# Reading a nanobody interface with dihydroorotase

The target is dihydroorotase from Leeuwenhoekiella, and the binder is a nanobody of 118 residues. All structures and binding changes here come from computational prediction, with nothing measured at the bench.

Target sequence: MKTFIAIAAMALGLTTLQAQNTCETPQLKAGDVIKIASPSHATYSHINFPKSNFIIKRGGIANHKSLINKEVEVTEVKMENGCVAQIEVKLKDGKKFFNVVREVSIDVEDALAAGEIRLLKS

Starting design: EVQLVESGGGVVQPGRSLRLSCAASGFLIEYFGMHWVRQAPGKGLEWIGNIRYDGSTNYNPSLKSLVTISRDDSTNTLYLQMNSLRAEDTAIYYCARSVGNGSPLYYWGKGTLVTVSS

Co-folded model of the target and the binder:
Amino acid sequence: MKTFIAIAAMALGLTTLQAQNTCETPQLKAGDVIKIASPSHATYSHINFPKSNFIIKRGGIANHKSLINKEVEVTEVKMENGCVAQIEVKLKDGKKFFNVVREVSIDVEDALAAGEIRLLKS
Amino acid sequence: EVQLVESGGGVVQPGRSLRLSCAASGFLIEYFGMHWVRQAPGKGLEWIGNIRYDGSTNYNPSLKSLVTISRDDSTNTLYLQMNSLRAEDTAIYYCARSVGNGSPLYYWGKGTLVTVSS
């Protein structure tokens, strides 16, 4: 079981600064480009694609592995506690995901942790 | 699947330097805040410092002149350099990864013991 040690108070020497002004994960913004990487399971767990039956009903093909190495552009960010938590993205090439939806959301921290997205180095 | 394994601890003489390592697996450390924390015998946890995704560091003011945190993204390894070690630096040293806004240290290694003794 994960240990939930209350080291949240670790910033006691820095208490007034730590809780409200430090984001420790990448802070993406609209216009940024990132890469879709491999799904962590059979499909992506942290990129919120439509379910396969919705894709098929709309005439699409739910081939999630076709997205590996595709570049996406951030169109919108959603903040939680002053840090980026979720982004909306579109394919950089202008196509729809699975020919069905133009934008999907990504749970940024979990997607990075699971290796489902990567940041571009340049 | 997330694992943190500290190494480099042992018995060292006062005045010497020591570098601890923390090998991370299951995630890329370059995207996360990584922290060092220690616990001396019979004492509470003491935060040493962190390194953020952008490479910036922050240190406990009482330890700032004695420690340096760095990482090697190509080997997915976090480091703690400690200089001019003293007997009061005897502790178990842990690396940890923050979650969310950096307040909860959710993932921890098992720790590595450093004993400073003549």
């Amino acid at each position: 079981m994960k240990t939930f040690i209350a080291i949240a108070a670790m910033a006691l020497g820095l208490t007034t600064l730590q809780a409200q002004n430090t984001c420790e994960t990448p802070q993406l913004k609209a216009g940024d480009v990132i890469k879709i990487a491999s799904p962590s399971h059979a499909t992506y767990s942290h990129i919120n694609f439509p379910k396969s039956n919705f894709i098929i009903k709309r005439g699409g093909i739910a081939n999630h592995k076709s997205l590996i190495n595709k570049e996406v552009e951030v169109t919108e960010v959603k903040m939680e506690n002053g840090c980026v938590a979720q982004i909306e993205v579109k394919l950089k090439d202008g196509k729809k995901f699975f020919n069905v939806v133009r934008e999907v959301s990504i749970d940024v921290e979990d997607a990075l942790a699971a290796g489902e997205i990567r940041l571009l180095k340049s | 699947e997330v694992q943190l394994v500290e190494s480099g601890g042992g018995v060292v003489q006062p005045g010497r330097s020591l570098r601890l390592s923390c090998a991370a697996s299951g995630f890329l450390i370059e995207y996360f805040g990584m922290h060092w924390v220690r616990q001396a015998p019979g004492k509470g946890l003491e935060w040493i410092g962190n390194i953020r995704y952008d490479g910036s560091t922050n240190y406990n003011p009482s330890l700032k002149s004695l420690v340096t945190i760095s990482r090697d993204d190509s080997t997915n390894t976090l480091y703690l350099q400690m200089n001019s070690l003293r007997a009061e630096d005897t502790a178990i040293y842990y690396c940890a990864r923050s979650v969310g806004n950096g307040s909860p240290l959710y993932y921890w290694g098992k720790g590595t013991l450093v004993t400073v003794s003549s």

Numbering is sequential along each chain and follows no antibody scheme. Residues are the binder's unless labelled as the target's.

The starting design gathers its three binding loops, the CDRs, around target E24, which hydrogen-bonds with H35, N50, S98 and the backbones of G33 and Y53. In CDR1, Y31 and F32 cover a largely nonpolar patch that includes target P26, L112, A113 and L119. CDR3 reaches target C83, E109 and the N-terminus. This design is the first baseline, and a variant replaces the baseline only by improving on it.

## 1. F32->N, R52->F and G100->R

Predicted affinity is about unchanged. In a shifted pose, N32 gives up the ring's packing on target T25, E109, L112 and A113, while F52 trades a hydrogen bond for broader packing on target T22 to E24. R100 gains a salt bridge to target D110. Gains and losses may cancel, and the baseline stays.

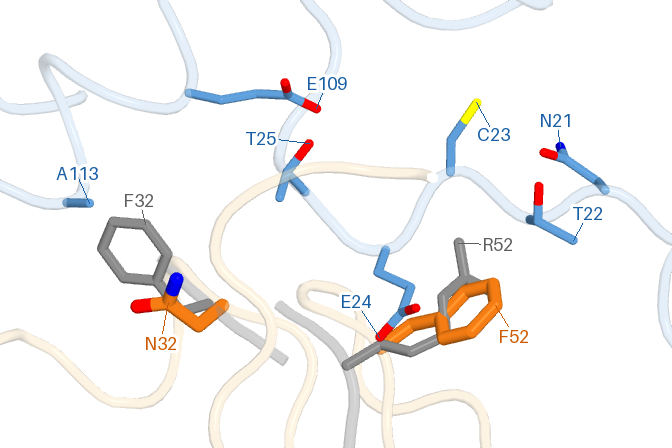
R52->F and F32->N near target C23, E24, T25 and A113, with old side chains gray, new ones orange and target residues blue. Dashes in these pictures mark polar contacts in a single prediction; the text goes by what most predictions agree on, which may be fewer bonds.

## 2. R97->Y

This change leaves predicted affinity roughly level and is not kept. At the base of CDR3, R97 only grazes target E109 and A113, and tyrosine finds no lasting contact. The binder shifts, losing hydrogen bonds to target E24 but gaining contacts with target A113 and F4, which may compensate.

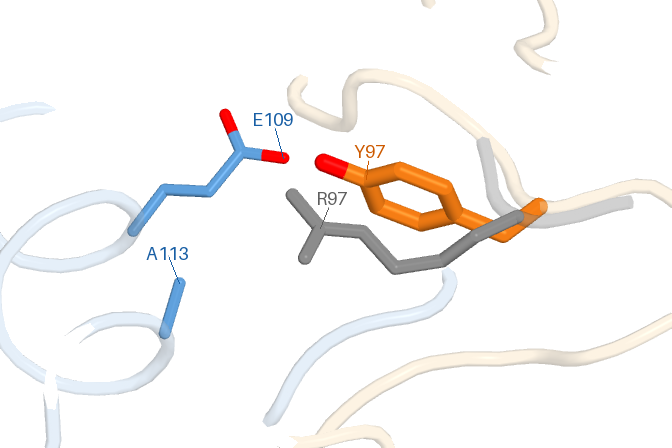
R97->Y with target E109 and A113.

## 3. L28->P

Predicted affinity increases greatly. In CDR1, leucine only brushes target R118, whereas proline rests against target L112 and A113 on a helix. Proline restricts the backbone, so it may also hold the loop in a suitable shape. Elsewhere, N101 gains contacts with target C23 and T25. This variant becomes the baseline.

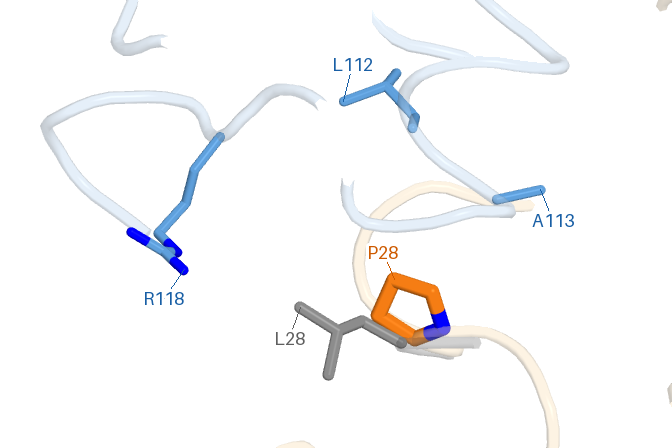
L28->P with target L112, A113 and R118.

## 4. Y53->M

Here predicted affinity decreases sharply. Y53 in CDR2 lies along target E24, T25 and P26, and its backbone bonds to that of target E24. The variant cannot be placed reliably, so methionine's contacts are unknown. A flexible chain plausibly substitutes poorly for a flat ring on this loop. Y53 stays.

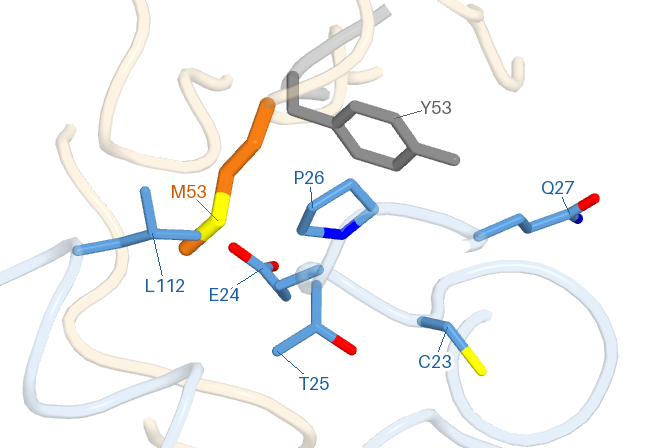
Y53->M beside target E24, T25 and P26.

## 5. Y106->F

Removing this CDR3 hydroxyl makes little difference to predicted affinity. Tyrosine leans on target F4, while phenylalanine only skims target T3. The pose moves and N101 loses hydrogen bonds to target E24 and T25, and the contacts do not explain why this costs so little. The baseline stands.

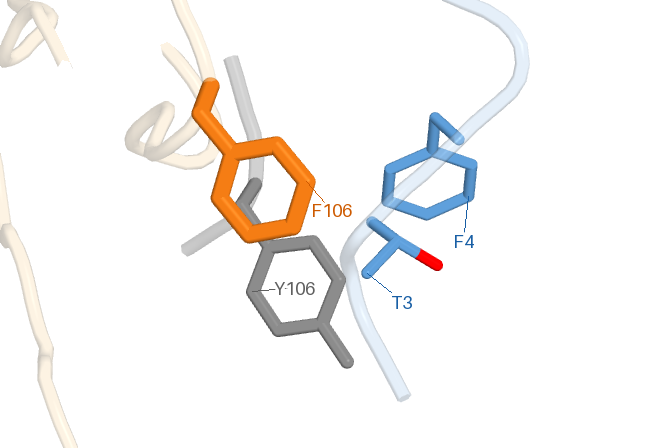
Y106->F with target T3 and F4.

## 6. P28->F, Y31->N and L105->T

A large decrease in predicted affinity follows, with no dependable pose, and nothing is kept. The variant removes the proline favored in variant 3 and the Y31 ring that covers target P26, L112 and L119. L105 hardly reaches target I5, so the CDR1 changes are the likelier cause, though neither is isolated.

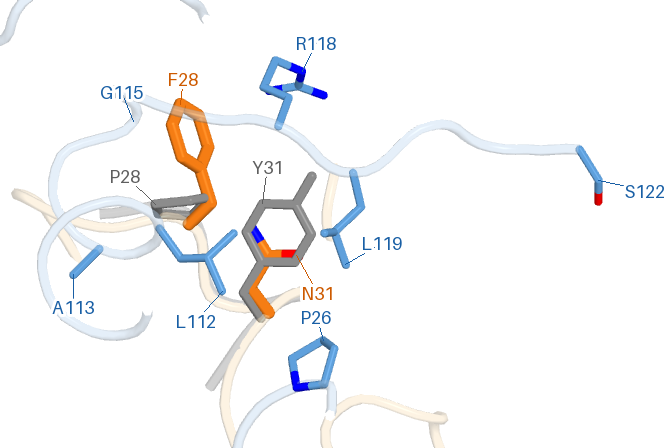
Y31->N and P28->F near target P26, L112, A113 and L119.

## 7. L105->E and Y106->F

Predicted affinity increases, and both CDR3 changes enter the baseline. Position 105 moves its faint contact from target I5 to F4, and position 106 loosens its hold on target F4. Elsewhere, S98 settles against target E24 and the N101 backbone bonds to target E109, although N50 and Y53 lose hydrogen bonds. Y106->F alone is neutral in variant 5, which points to E105 or the pairing, but their own contacts offer no clear reason.

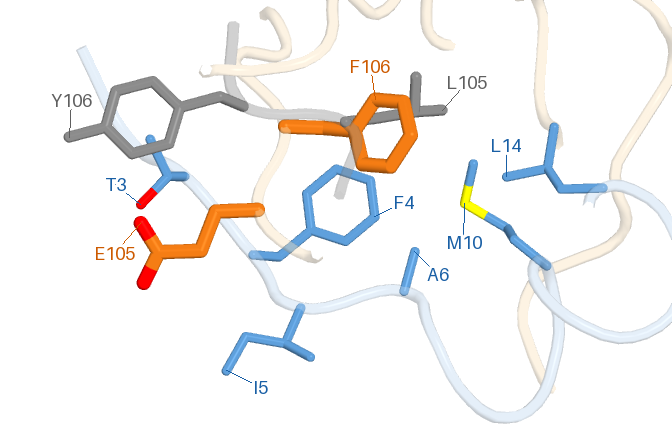
Y106->F and L105->E near target F4, I5 and A6.

## 8. F106->L and Y107->E

With this pair, predicted affinity decreases steeply, so the baseline holds. Both positions touch the target's N-terminal residues only lightly, before and after. The pose shifts, and N101 loses its bond to the backbone of target E24. The rings may support the shape of CDR3, but their roles cannot be separated.

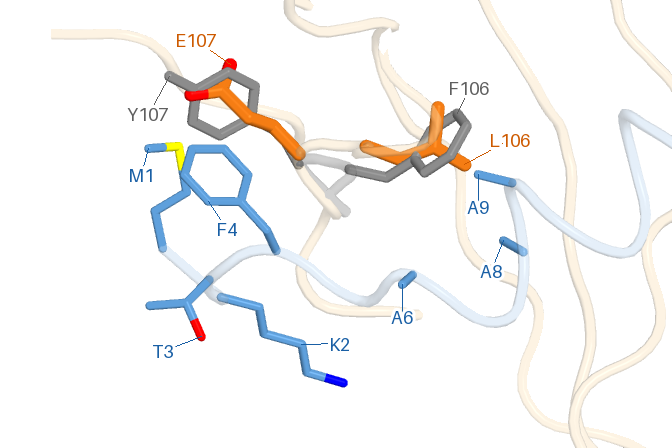
F106->L and Y107->E near target M1, K2, T3 and F4.

## 9. V99->Y, N101->S and F106->L

Predicted affinity decreases by a wide margin, and the variant is dropped. Serine keeps the hydrogen bonds to target T25 and E109 but lacks asparagine's bond to the backbone of target E24, perhaps because it is shorter. Positions 99 and 106 remain marginal contacts. Variant 8 shares both L106 and that lost bond, making them suspects without proving either.

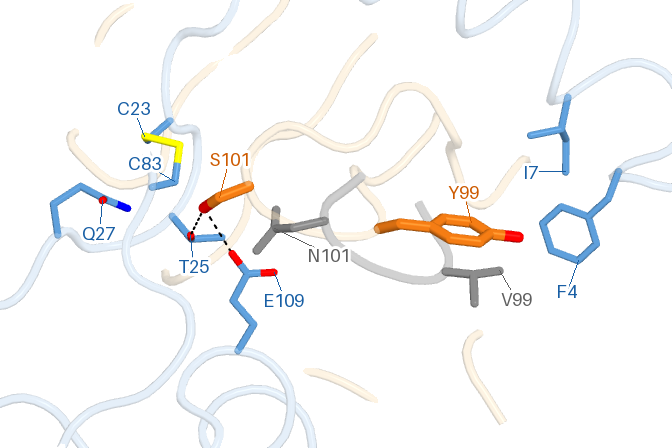
N101->S and V99->Y near target T25, C83 and E109.

## 10. G33->S, R52->Q and N101->Q

The result is a strong decrease in predicted affinity, leaving the baseline in place. Serine adds a side chain against target E24, and H35 loses its hydrogen bond there, which suggests crowding. Q101 lacks asparagine's side-chain bonds to target T25 and E109. Q52 loses arginine's faint contact with target N21 and C23.

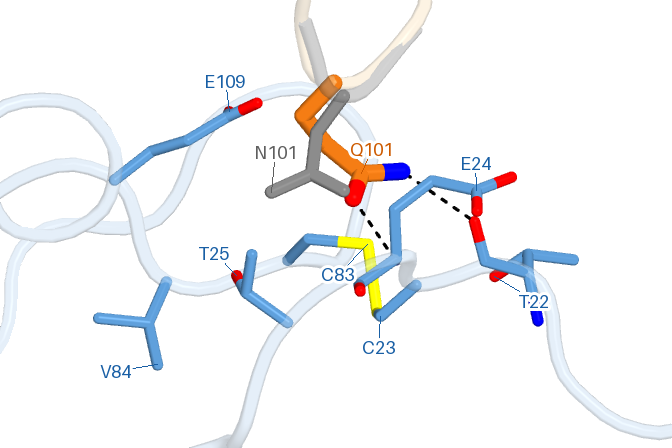
N101->Q among target E24, T25, C83 and E109.

## 11. E105->Y and Y107->H

Predicted affinity decreases, and neither change is retained. Despite its size, Y105 only grazes target F4, I5 and A6, much as glutamate grazes target F4. H107 keeps a light contact with target T3 but leaves target K2. S98 stops packing against target E24, so the cost may be indirect.

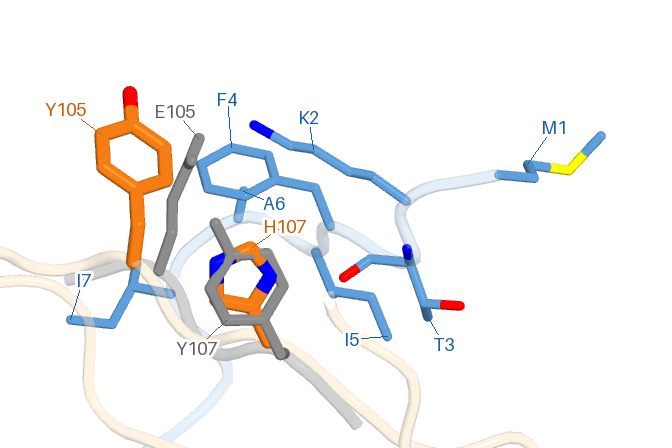
E105->Y and Y107->H along target M1 to I7.

## 12. S98->K, G100->K and F106->Y

Together these CDR3 changes increase predicted affinity, and all are carried forward. K100 forms a salt bridge with target D110, where glycine only approached target E109. K98 lies against target E24 as serine did, now bringing a complementary charge. Y106 replaces loose contacts with a backbone hydrogen bond to target I5, in a strand. Any of these could contribute.

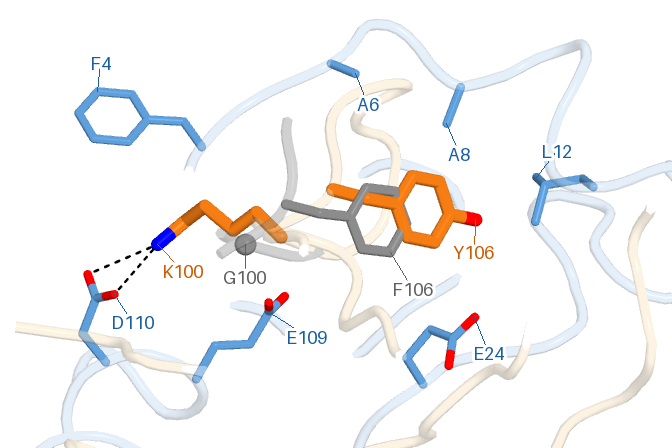
F106->Y and G100->K near target F4, A6, E109 and D110.

## 13. K98->D

Reversing the charge decreases predicted affinity dramatically. Aspartate still sits against target E24, but now two negative groups are close together. Repulsion is the likely reason, consistent with neutral serine and positive lysine both being accommodated here. K98 stays.

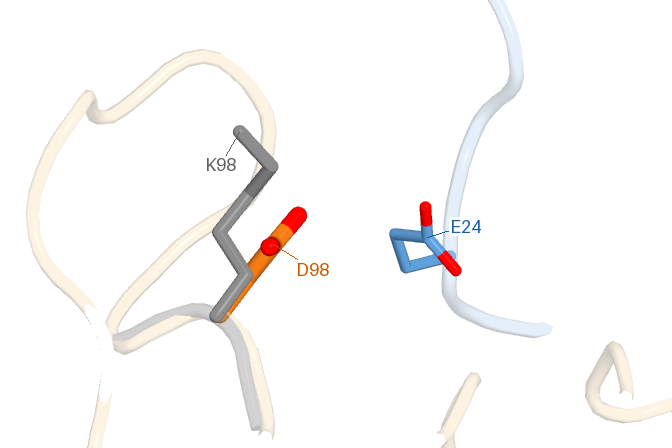
K98->D beside target E24.

## 14. G33->S and N101->Q

Predicted affinity decreases, and the baseline remains. S33 preserves the backbone bond to target E24, yet H35 again loses its bond to that residue. The longer Q101 reaches the backbone of target T22 but forfeits side-chain bonds to target T25 and E109. This pair from variant 10 is thus unfavorable even with R52 intact, though each change's share is unknown.

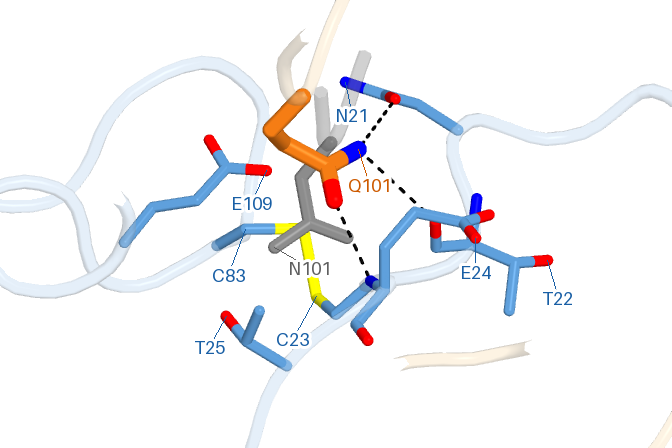
N101->Q near target T22, E24, T25 and E109.

## 15. Y59->W, E105->G and Y106->W

Predicted affinity holds about steady, and the changes are left behind. W59 in CDR2 loses a faint contact with target L14, as G105 does with target I5 to I7. In a shifted pose, W106 brushes target M10 instead of bonding to target I5. That backbone bond appears dispensable, at least in this combination.

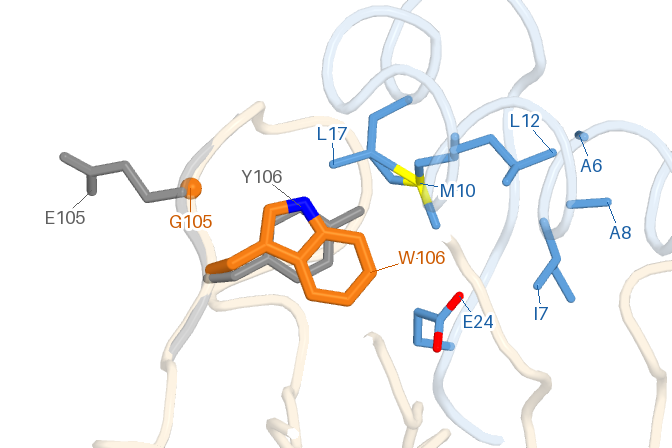
Y106->W and E105->G near target A6, I7 and M10.

## 16. P104->D

There is no appreciable change in predicted affinity, so P104 remains. This CDR3 proline lightly touches target A6, I7 and A8, and aspartate just reaches target A6. Compare variant 13: an acid is probably tolerated here because it is not pressed against another acid.

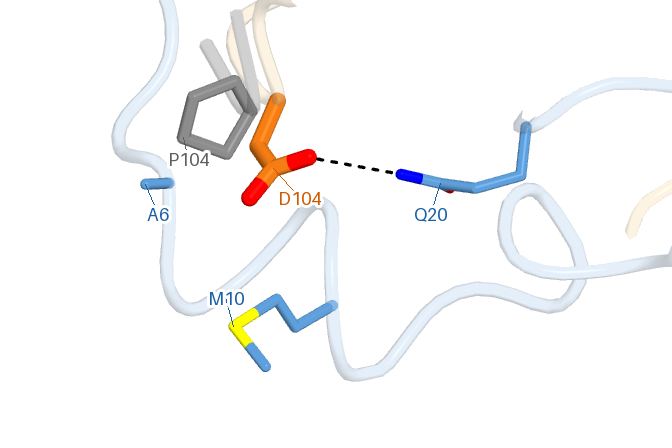
P104->D with target A6, M10 and Q20.

## 17. M34->Y

This change decreases predicted affinity and is discarded. Either residue makes minimal contact with target E24, but P28 loses its packing on target L112 while Y31 gains target R118. Position 34 usually faces the nanobody's core, so a bulkier ring may displace CDR1 from within.

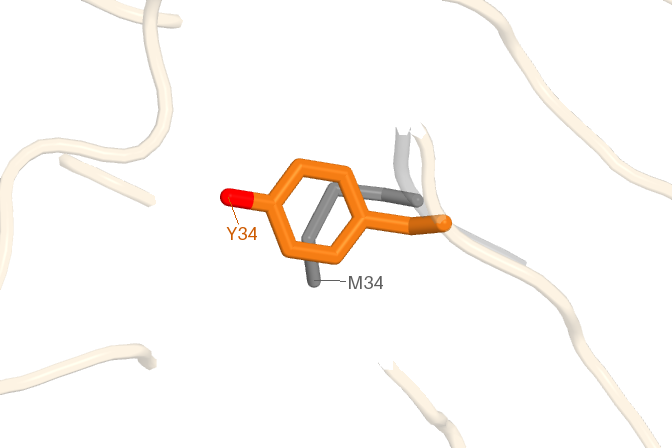
M34->Y, with no target residue near enough to be drawn.

## 18. G26->Y and N58->H

Predicted affinity is essentially the same, and neither change is adopted. In CDR1, Y26 only skims target A113, as glycine did. In CDR2, position 58 has no stable target contact with either side chain. Both sites appear peripheral.

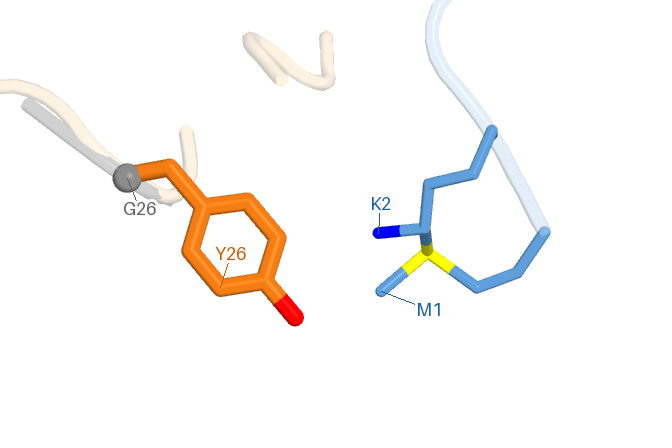
G26->Y with target M1 and K2.

## What this target wants from a binder

The best design is variant 12, with predicted affinity far above that of the start. It carries L28->P, S98->K, G100->K and L105->E, with position 106 back at tyrosine, and its interface is modelled with confidence.

Final design: EVQLVESGGGVVQPGRSLRLSCAASGFPIEYFGMHWVRQAPGKGLEWIGNIRYDGSTNYNPSLKSLVTISRDDSTNTLYLQMNSLRAEDTAIYYCARKVKNGSPEYYWGKGTLVTVSS

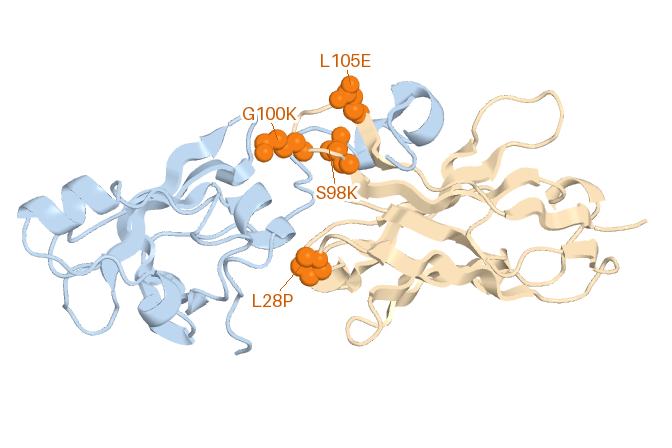
The whole final complex, with the target pale blue, the binder pale orange and side chains that differ from the start as orange spheres.

The predictions favor close nonpolar packing by CDR1 around target L112 and A113. Proline at 28 has the clearest support, alongside the rings of Y31 and F32. On the loop from target E24 to P26, they favor the flat ring of Y53.

Around target E24, the preferred arrangement combines glycine at 33, a hydrogen bond from H35, and asparagine at 101, which links this loop to target E109. Lysines at 98 and 100 suit the acidic target E24 and D110. Support for G33, N101 and the lysines comes largely from combined changes, as it does for E105 and for rings at 106 and 107.

The predictions argue against an acid at 98, methionine at 53 and tyrosine at 34. They also disfavor the tested combinations that resize N101, put leucine at 106, or replace P28 and Y31 together. Changes at 26, 58 and 104 offer no predicted gain.